# Substitutions in a minibinder against butyryl-CoA dehydrogenase

The target is butyryl-CoA dehydrogenase.

Target sequence: MAALAVGLCQAVLELSTEYSKTRIAFGKPIGVNQGVSFQVADLAMMTEASRQLTYKAAWIKDEMHAGRKTAAEVNQAAAIAKLYTSEAAMAAGRIGTQIYGGNGFMEEYPLARFYRDAKVLEIAEGTSEVQRMVIARNLGLPTA

Starting binder sequence: MSLRKQVLEILLAAFAGSPAVFEAAKAEALRLIENDPEGHDEAELALARGFVQGFSEAYYLQEKYSPDPASTERTRAKLRRFIDLL

Co-folded model of the target and the binder:
Amino acid sequence: MAALAVGLCQAVLELSTEYSKTRIAFGKPIGVNQGVSFQVADLAMMTEASRQLTYKAAWIKDEMHAGRKTAAEVNQAAAIAKLYTSEAAMAAGRIGTQIYGGNGFMEEYPLARFYRDAKVLEIAEGTSEVQRMVIARNLGLPTA
Amino acid sequence: MSLRKQVLEILLAAFAGSPAVFEAAKAEALRLIENDPEGHDEAELALARGFVQGFSEAYYLQEKYSPDPASTERTRAKLRRFIDLL
């Protein structure tokens, strides 16, 4: 499921990048505005971090099967990947809204799909709250 | 039937298959996006492409790091549930 969240982040990044290059405001593409280009940079950062955390969790699971990592290390890496990618997918939907909505008008229908799809991913994989509890427990904190 | 749901259905049918079977399904999904006979908007096309890429990564991570049939079926069941909720 984390890999599908990465795919959603990638979709928002591609769409937002192309829009920033082609949408004209004040005689220039909106991507020349640092308020826009920094948001696109944030999308790129979140997408890459999501991808790397997803691959790391899969690699740690393989290492556990080889006897080189513990089940606790796998549980921690999986929870981190699930939490980060779910939060990143939700944030990508919001950033896309700001780029499209702030420079045009209503893009609500396309953005509703991004946000709804990110929420469906969270539900199918387990809530972000559950992942936070797993991470805290693995650090030795009480989780109720 | 959204395009993103259509392409995910194609890929799910091949999830437990060999890499050759999966790549054939992936090519079919990508052709559907490229041809886009129903004329979907840019957001749907971007989502469909992103989900094809993400599903492909899920397939190959599963094959590389958790190839046993029981783990594969657990992942397939999660993917089925996601697609049903879309």

All structures and binding outcomes here are computer predictions, not laboratory measurements.

## Trial 1: E42M

What happens when methionine replaces Glu42 in the binder's third helix?

Prediction: Modelled affinity stays about the same. Glu42 only grazes the target's Leu15, whereas methionine packs against it. The two nonpolar side chains suit each other, but the added contact brings no clear benefit. The starting design remains the incumbent, meaning the best design so far.

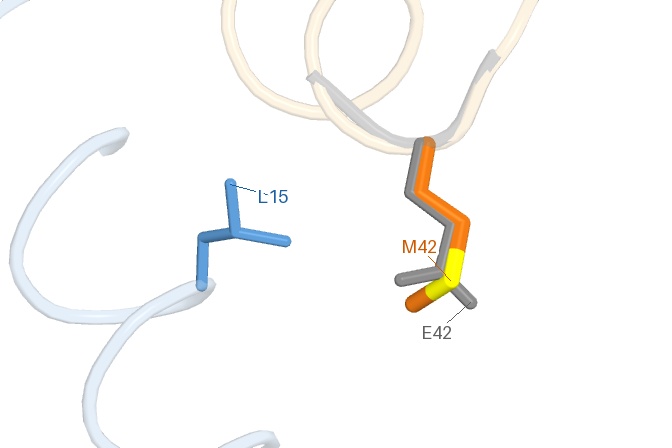
E42M beside the target's Leu15, with the old side chain in gray, the new one in orange and target residues in blue. Dashes in these pictures mark polar contacts in a single prediction; a bond that most other predictions lack is treated as absent in the text.

## Trial 2: A58V

Does it matter if the binder's Ala58, in helix 3, grows into valine?

Prediction: Binding is predicted to be essentially unchanged. Alanine brushes the target's Ala3, and valine extends that light touch to Met1 and Leu4 without settling against any of them. Other contacts shift both ways: binder Lys64 gains a salt bridge to target Asp62, for example, while binder Phe55 loses its packing with target Leu4. Alanine stays.

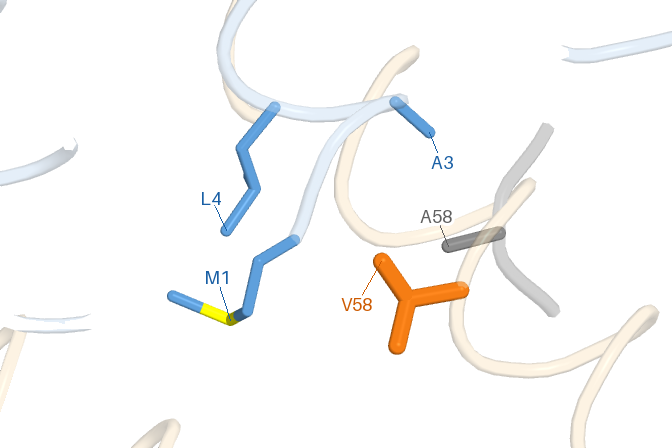
A58V with the target's Met1, Ala3 and Leu4.

## Trial 3: L86H

How does the binder fare with histidine in place of Leu86, at its C-terminal tip?

Prediction: The substitution is predicted to impair binding. Leucine rests against the target's Asp117, while histidine hydrogen-bonds to that residue and lies against Val120. These contacts look like gains and do not explain the result, although a rigid ring may fit here less comfortably than leucine. The incumbent stands.

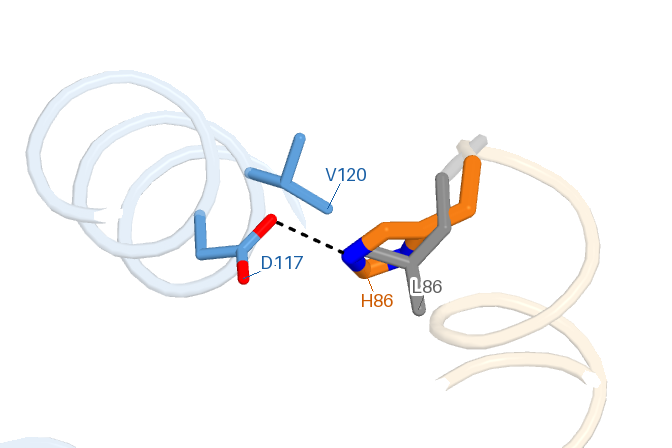
L86H with the target's Asp117 and Val120.

## Trial 4: Q53D

What follows from turning Gln53, in binder helix 3, into a shorter, charged aspartate?

Prediction: There is no clear change in predicted affinity. Glutamine makes only a glancing contact with the target's Gln10, and aspartate has no lasting partner. Binder Leu61 and Tyr65 also lose their packing with target Tyr55 and Trp59, respectively, at no evident cost. The substitution is not kept.

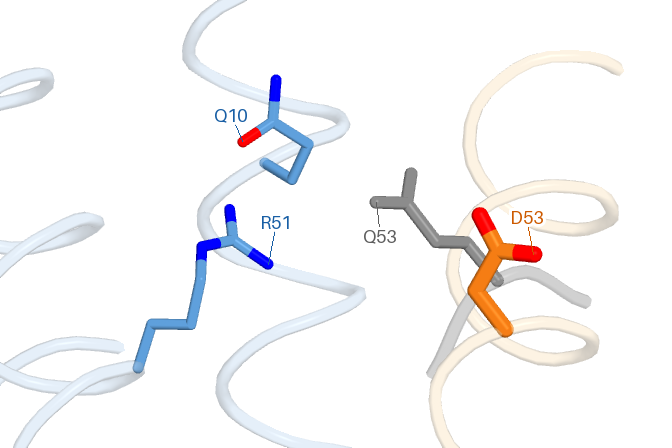
Q53D with the target's Gln10 and Arg51.

## Trial 5: L61I

Leucine and isoleucine differ only in where they branch. Does the difference register at position 61 of binder helix 3?

Prediction: The two designs are expected to bind about equally well. Leucine lies against the target's Tyr55 and Ala58, and isoleucine keeps only the Tyr55 contact. A nonpolar side chain against that ring may be sufficient here. The incumbent retains leucine.

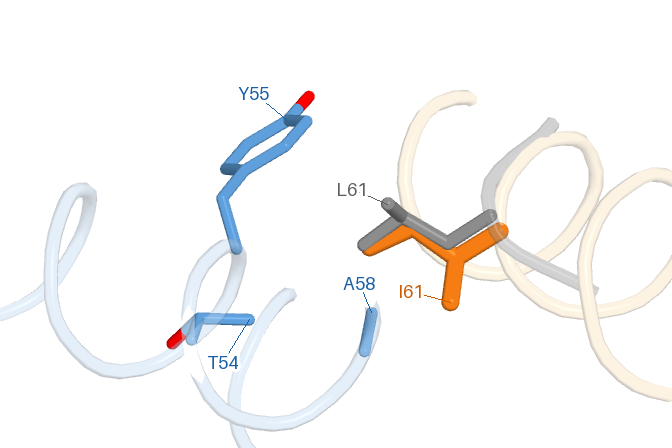
L61I with the target's Thr54, Tyr55 and Ala58.

## Trial 6: R49E

What does reversing the charge of Arg49, in binder helix 3, do?

Prediction: It leaves computed affinity about where it was. Arginine only skims the target's Glu14, so there is no firm salt bridge to break, and glutamate makes no stable contact. Elsewhere, binder Glu42 settles against target Leu15. The incumbent is unchanged.

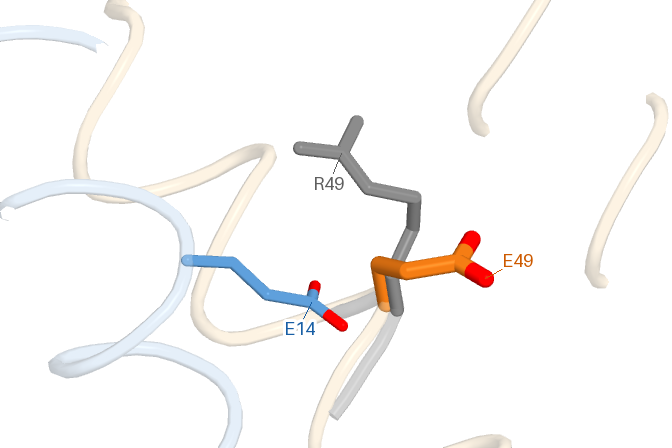
R49E with the target's Glu14.

## Trial 7: L85K

How does the design respond when Leu85, in binder helix 4, becomes lysine?

Prediction: Predicted binding holds steady. Both side chains pack against the target's Val120. Lysine carries its charge at the end of a hydrocarbon chain, which can plausibly stand in for leucine's nonpolar surface. Leu85 is retained.

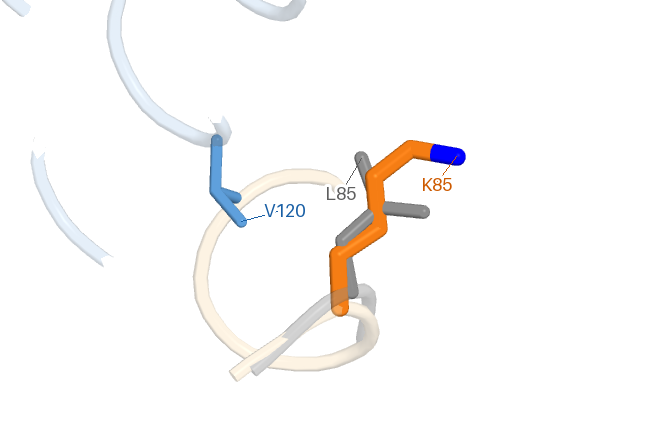
L85K with the target's Val120.

## Trial 8: L8Y

What if tyrosine takes the place of Leu8 in the binder's first helix?

Prediction: Little changes in modelled affinity. Tyrosine packs against the target's Leu4, which leucine scarcely reaches, and binder Leu86 gains contact with target Val120. However, binder Phe55 and Phe51 lose their packing with target Leu4 and Asp117, respectively. The gains and losses may cancel, and the incumbent stays.

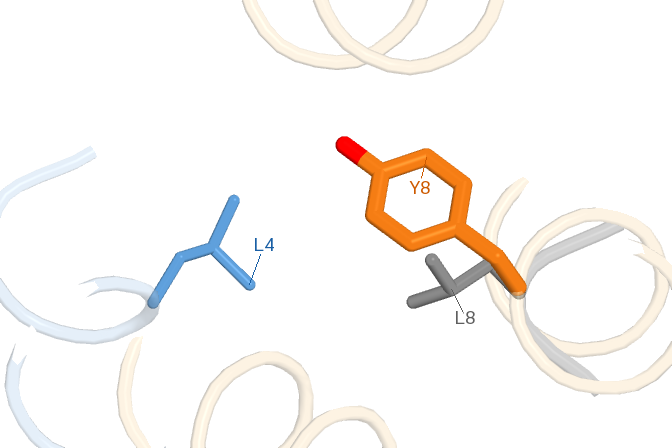
L8Y with the target's Leu4.

## Trial 9: L86F

How does phenylalanine compare with the binder's terminal Leu86?

Prediction: With phenylalanine, predicted affinity is lower. The ring keeps leucine's contact with the target's Asp117 and adds Val120, and binder Lys78 no longer sits near the like-charged target Lys82. None of this accounts for the decline. Since histidine also fares worse, the position seems to prefer leucine's shape to a flat ring, polar or not. Leucine stays.

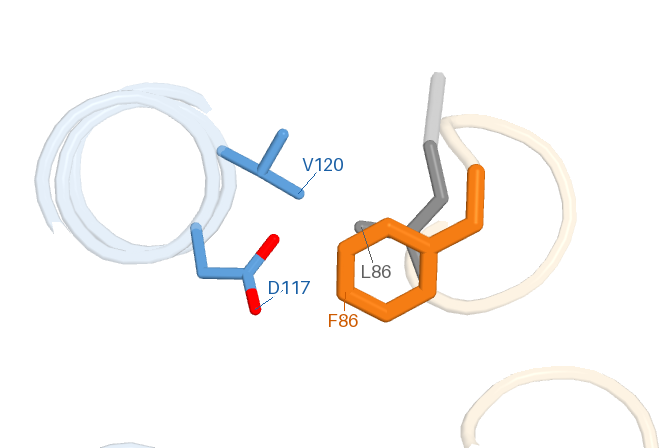
L86F with the target's Asp117 and Val120.

## Trial 10: A58Q

What is the effect of glutamine in place of Ala58 in binder helix 3?

Prediction: This substitution is predicted to improve binding. Where alanine merely brushes the target's Ala3, glutamine forms a hydrogen bond to the backbone of the target's Met1. Its length and polar amide tip probably provide an attachment that neither alanine nor valine can make. A58Q is carried forward in the new incumbent.

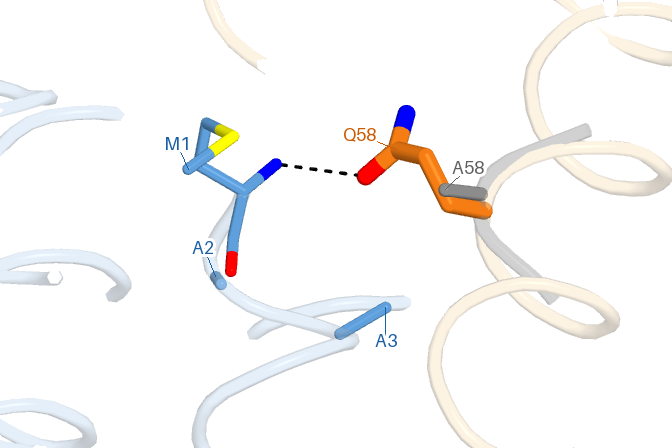
A58Q with the target's Met1, Ala2 and Ala3.

## Trial 11: F55M

What comes of exchanging Phe55, in binder helix 3, for methionine?

Prediction: Predicted affinity is higher. Both residues pack against the target's Leu4, so the visible differences lie further along the helix. Relative to the incumbent, binder Glu57 and Tyr60 gain packing with target Tyr55, and binder Gln58 with target Ala3. Flexible methionine may let the helix seat more snugly than the rigid ring does. F55M joins A58Q in the incumbent.

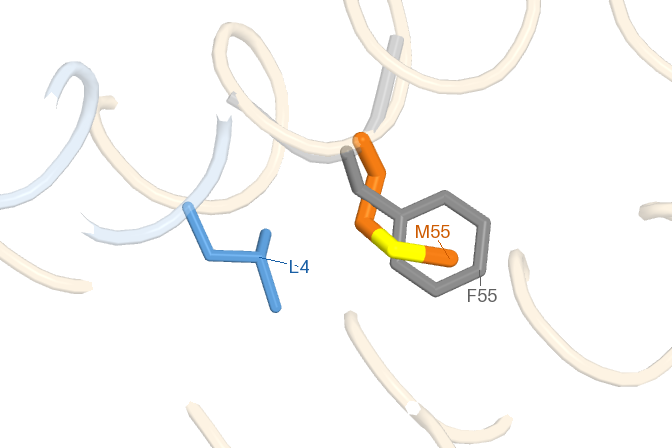
F55M with the target's Leu4.

## Trial 12: Q58Y

How does tyrosine perform at binder position 58, now occupied by glutamine?

Prediction: Tyrosine is predicted to impair binding. It preserves the hydrogen bond to the backbone of target Met1 and the packing with Ala3, and it also leans on Met1. But binder Leu79 loses its own contact with that methionine, and binder Tyr60 loses target Tyr55. The bulky ring may make room for itself at the expense of other contacts. Gln58 is kept.

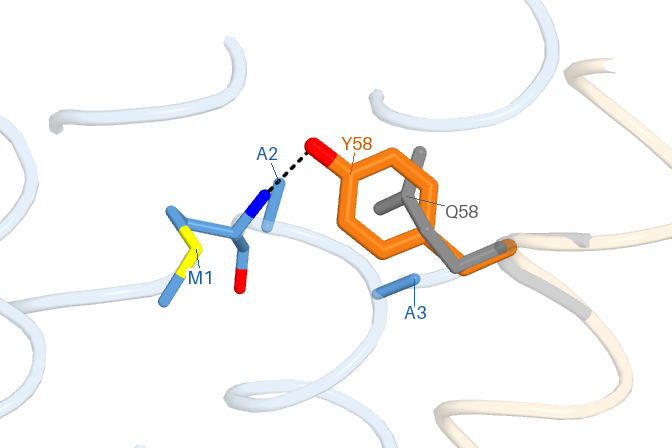
Q58Y with the target's Met1, Ala2 and Ala3.

## Trial 13: A43E

What happens when Ala43, near the start of binder helix 3, becomes glutamate?

Prediction: The variant has higher predicted affinity. Alanine rests against the target's Pro110 and Phe114. Glutamate instead packs along the target's Leu111 and Arg113, forms a salt bridge with Arg113, and hydrogen-bonds to the backbone of Ala112, Arg113 and Phe114. These three residues begin a target helix, where free backbone NH groups typically welcome a negative charge, which probably explains the gain. Binder Arg4 also ceases to sit close to the like charge of target Arg113. The incumbent becomes A43E+F55M+A58Q.

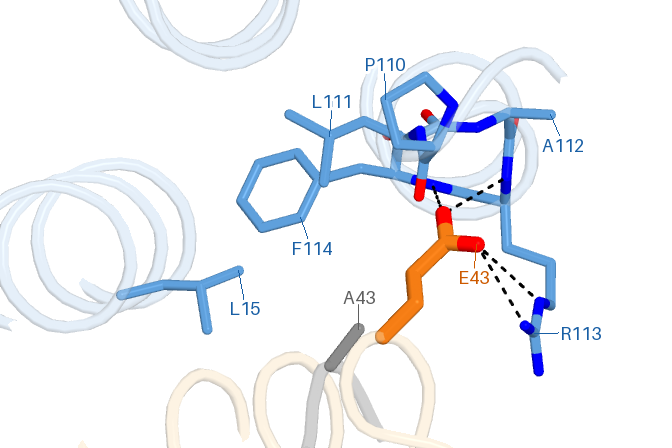
A43E with the target's Leu15 and the stretch from Pro110 to Phe114.

## Trial 14: T75M

Does replacing Thr75 in binder helix 4 with the longer methionine make a difference?

Prediction: No appreciable difference in binding is expected. Threonine has no consistent contact with the target, and methionine only just reaches the target's Met1. Binder Lys78 is no longer near the like-charged target Lys82, with no apparent benefit. The substitution is set aside.

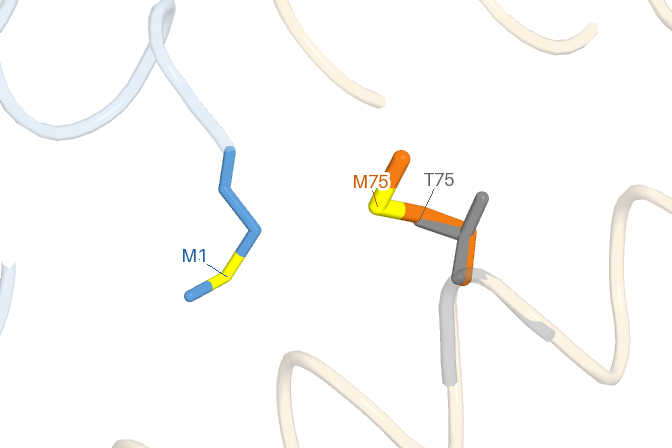
T75M with the target's Met1.

## Trial 15: Y65R

What does arginine do in place of Tyr65, toward the end of binder helix 3?

Prediction: It lowers predicted affinity. Tyrosine lies across the target's Ala58, Trp59 and Asp62. Arginine keeps Ala58 and Asp62 but gives up Trp59, and it brings a positive charge near the target's Lys61. Binder Glu57 and Tyr60 also lose their hold on target Tyr55, and binder Arg4 comes close to the charge of target Arg113. Lost aromatic packing and charge repulsion probably both contribute. The incumbent keeps tyrosine.

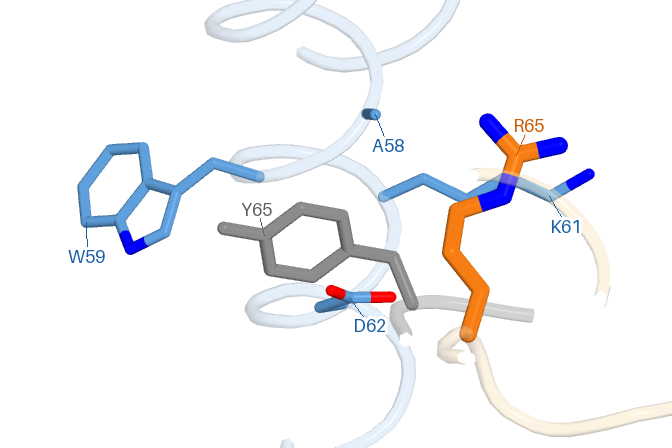
Y65R with the target's Ala58, Trp59, Lys61 and Asp62.

## Trial 16: E57D

Aspartate has glutamate's charge on a side chain one carbon shorter. How does it fare at position 57 of binder helix 3?

Prediction: The shortening is predicted to impair binding. Glu57 forms a salt bridge with the target's Arg51, and it both hydrogen-bonds to and packs against the target's Tyr55. Aspartate makes only faint contact with these residues and with target Ala3, and binder Tyr60 loses its packing with target Tyr55 too. The charge appears useful only when it can reach its partners. Glu57 stays.

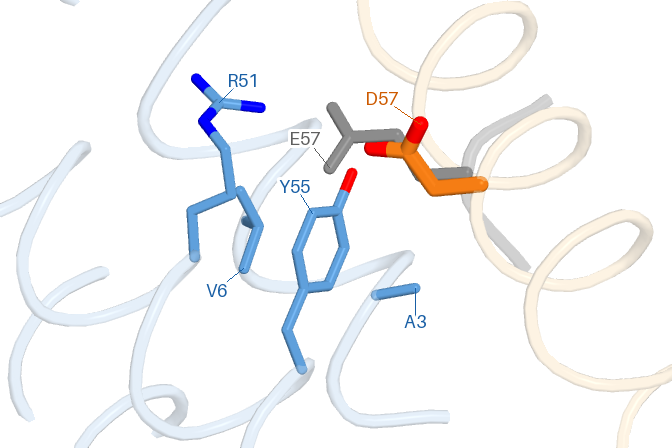
E57D with the target's Ala3, Val6, Arg51 and Tyr55.

## Trial 17: L47F

What results from putting phenylalanine in place of Leu47 in binder helix 3?

Prediction: Predicted affinity is far lower. Leucine nestles against the target's Arg113, Phe114 and Asp117. Phenylalanine keeps the first two, leaves Asp117, and spreads onto the target's Ala11, Leu15 and Leu111. Meanwhile binder Glu43, one helical turn away, loses its hydrogen bonds to the backbone of target Ala112, Arg113 and Phe114. The larger ring seems to dislodge that glutamate, a loss that wider packing does not repay. The incumbent stands.

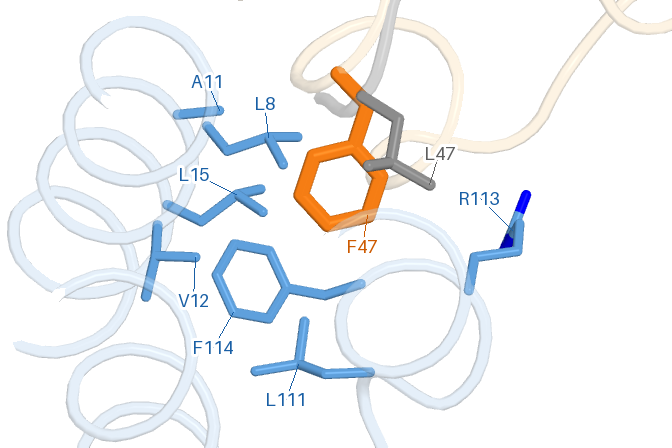
L47F with target residues including Ala11, Leu15, Leu111, Arg113 and Phe114.

## Trial 18: N35D

What if Asn35, in the binder's second helix, becomes aspartate?

Prediction: Computed binding is much the same. Neither residue makes sustained contact with the target, so the new charge probably has little there to attract or repel. The incumbent keeps asparagine.

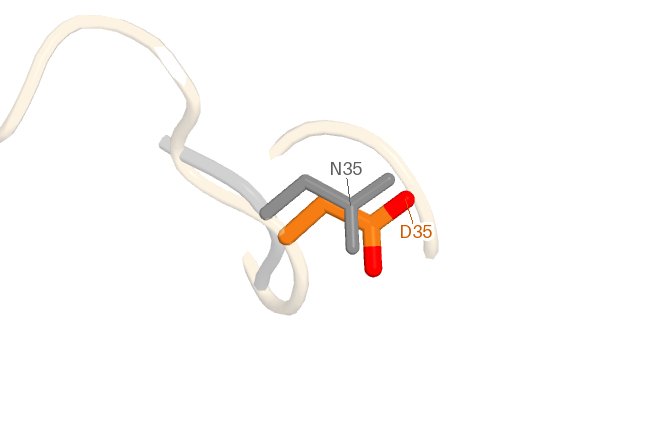
N35D, with no target residue near enough to be drawn.

## Trial 19: L47K

How does lysine compare with leucine at position 47 of binder helix 3?

Prediction: Lysine is predicted to impair binding. It keeps leucine's packing with the target's Phe114 and Asp117, adds Leu8, and forms a salt bridge with Asp117. However, leucine's packing with target Arg113 gives way to a close approach of like charges. Binder Glu44 loses its salt bridge to that arginine, and binder Arg4 stops packing against it. Binder Phe51 also shifts from target Asp117 to Leu4. The disruption around Arg113 probably outweighs the new salt bridge, and leucine is retained.

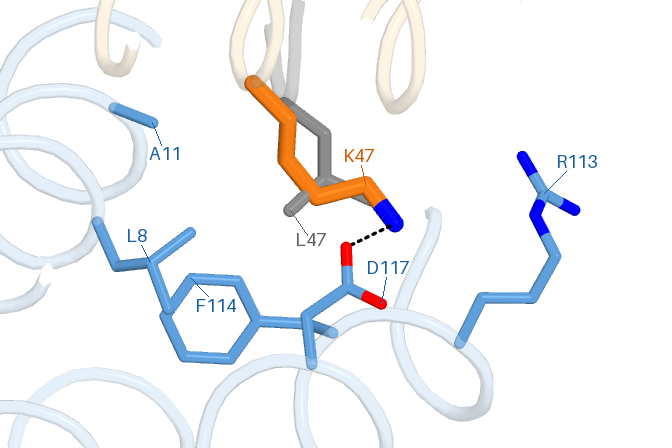
L47K with the target's Leu8, Ala11, Arg113, Phe114 and Asp117.

## The resulting design: A43E+F55M+A58Q

The best design of the series carries A43E+F55M+A58Q. Its predicted affinity is far higher than that of the starting design, and its interface is modelled with confidence.

Final binder sequence: MSLRKQVLEILLAAFAGSPAVFEAAKAEALRLIENDPEGHDEEELALARGFVQGMSEQYYLQEKYSPDPASTERTRAKLRRFIDLL

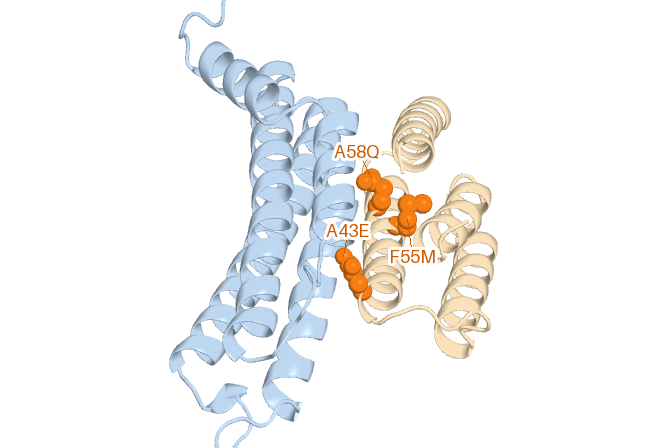
The whole final complex, with the target in pale blue, the binder in pale orange and the side chains of A43E+F55M+A58Q as orange spheres.

## What this target wants from a binder

The predictions favor acidic side chains around the target's Arg113, which forms salt bridges with binder Asp41, Glu43 and Glu44. Glu43 also caps the target helix beginning at Ala112. Beside this cluster, binder position 47 does best with leucine among the residues tried, and binder Arg4 pairs with target Asp117.

Around the target's N-terminal residues, they favor flexible methionine at binder position 55, against target Leu4, and glutamine at position 58, bonded to the backbone of target Met1. The binder's nonpolar Phe51, Leu79, Phe82, Leu85 and Leu86 together cover a surface that includes the target's Met1, Leu4, Leu8, Val120, Leu121 and Ala124.

Along the target helix from Arg51 to Asp62, they favor the full reach of glutamate at binder position 57 and tyrosine at position 65. Either leucine or isoleucine serves at position 61, where it joins binder Tyr60 against target Tyr55.

The predictions disfavor rings at binder positions 47 and 86, tyrosine in place of Gln58, a shorter acid at 57, and positive charges at 47 and 65, near the target's Arg113 and Lys61. The substitutions tried at binder positions 8, 35, 42, 49, 53, 75 and 85 make little difference. Above all, the predictions favor side chains that fit without disturbing their neighbors' hold on the target, even over side chains that touch more of it.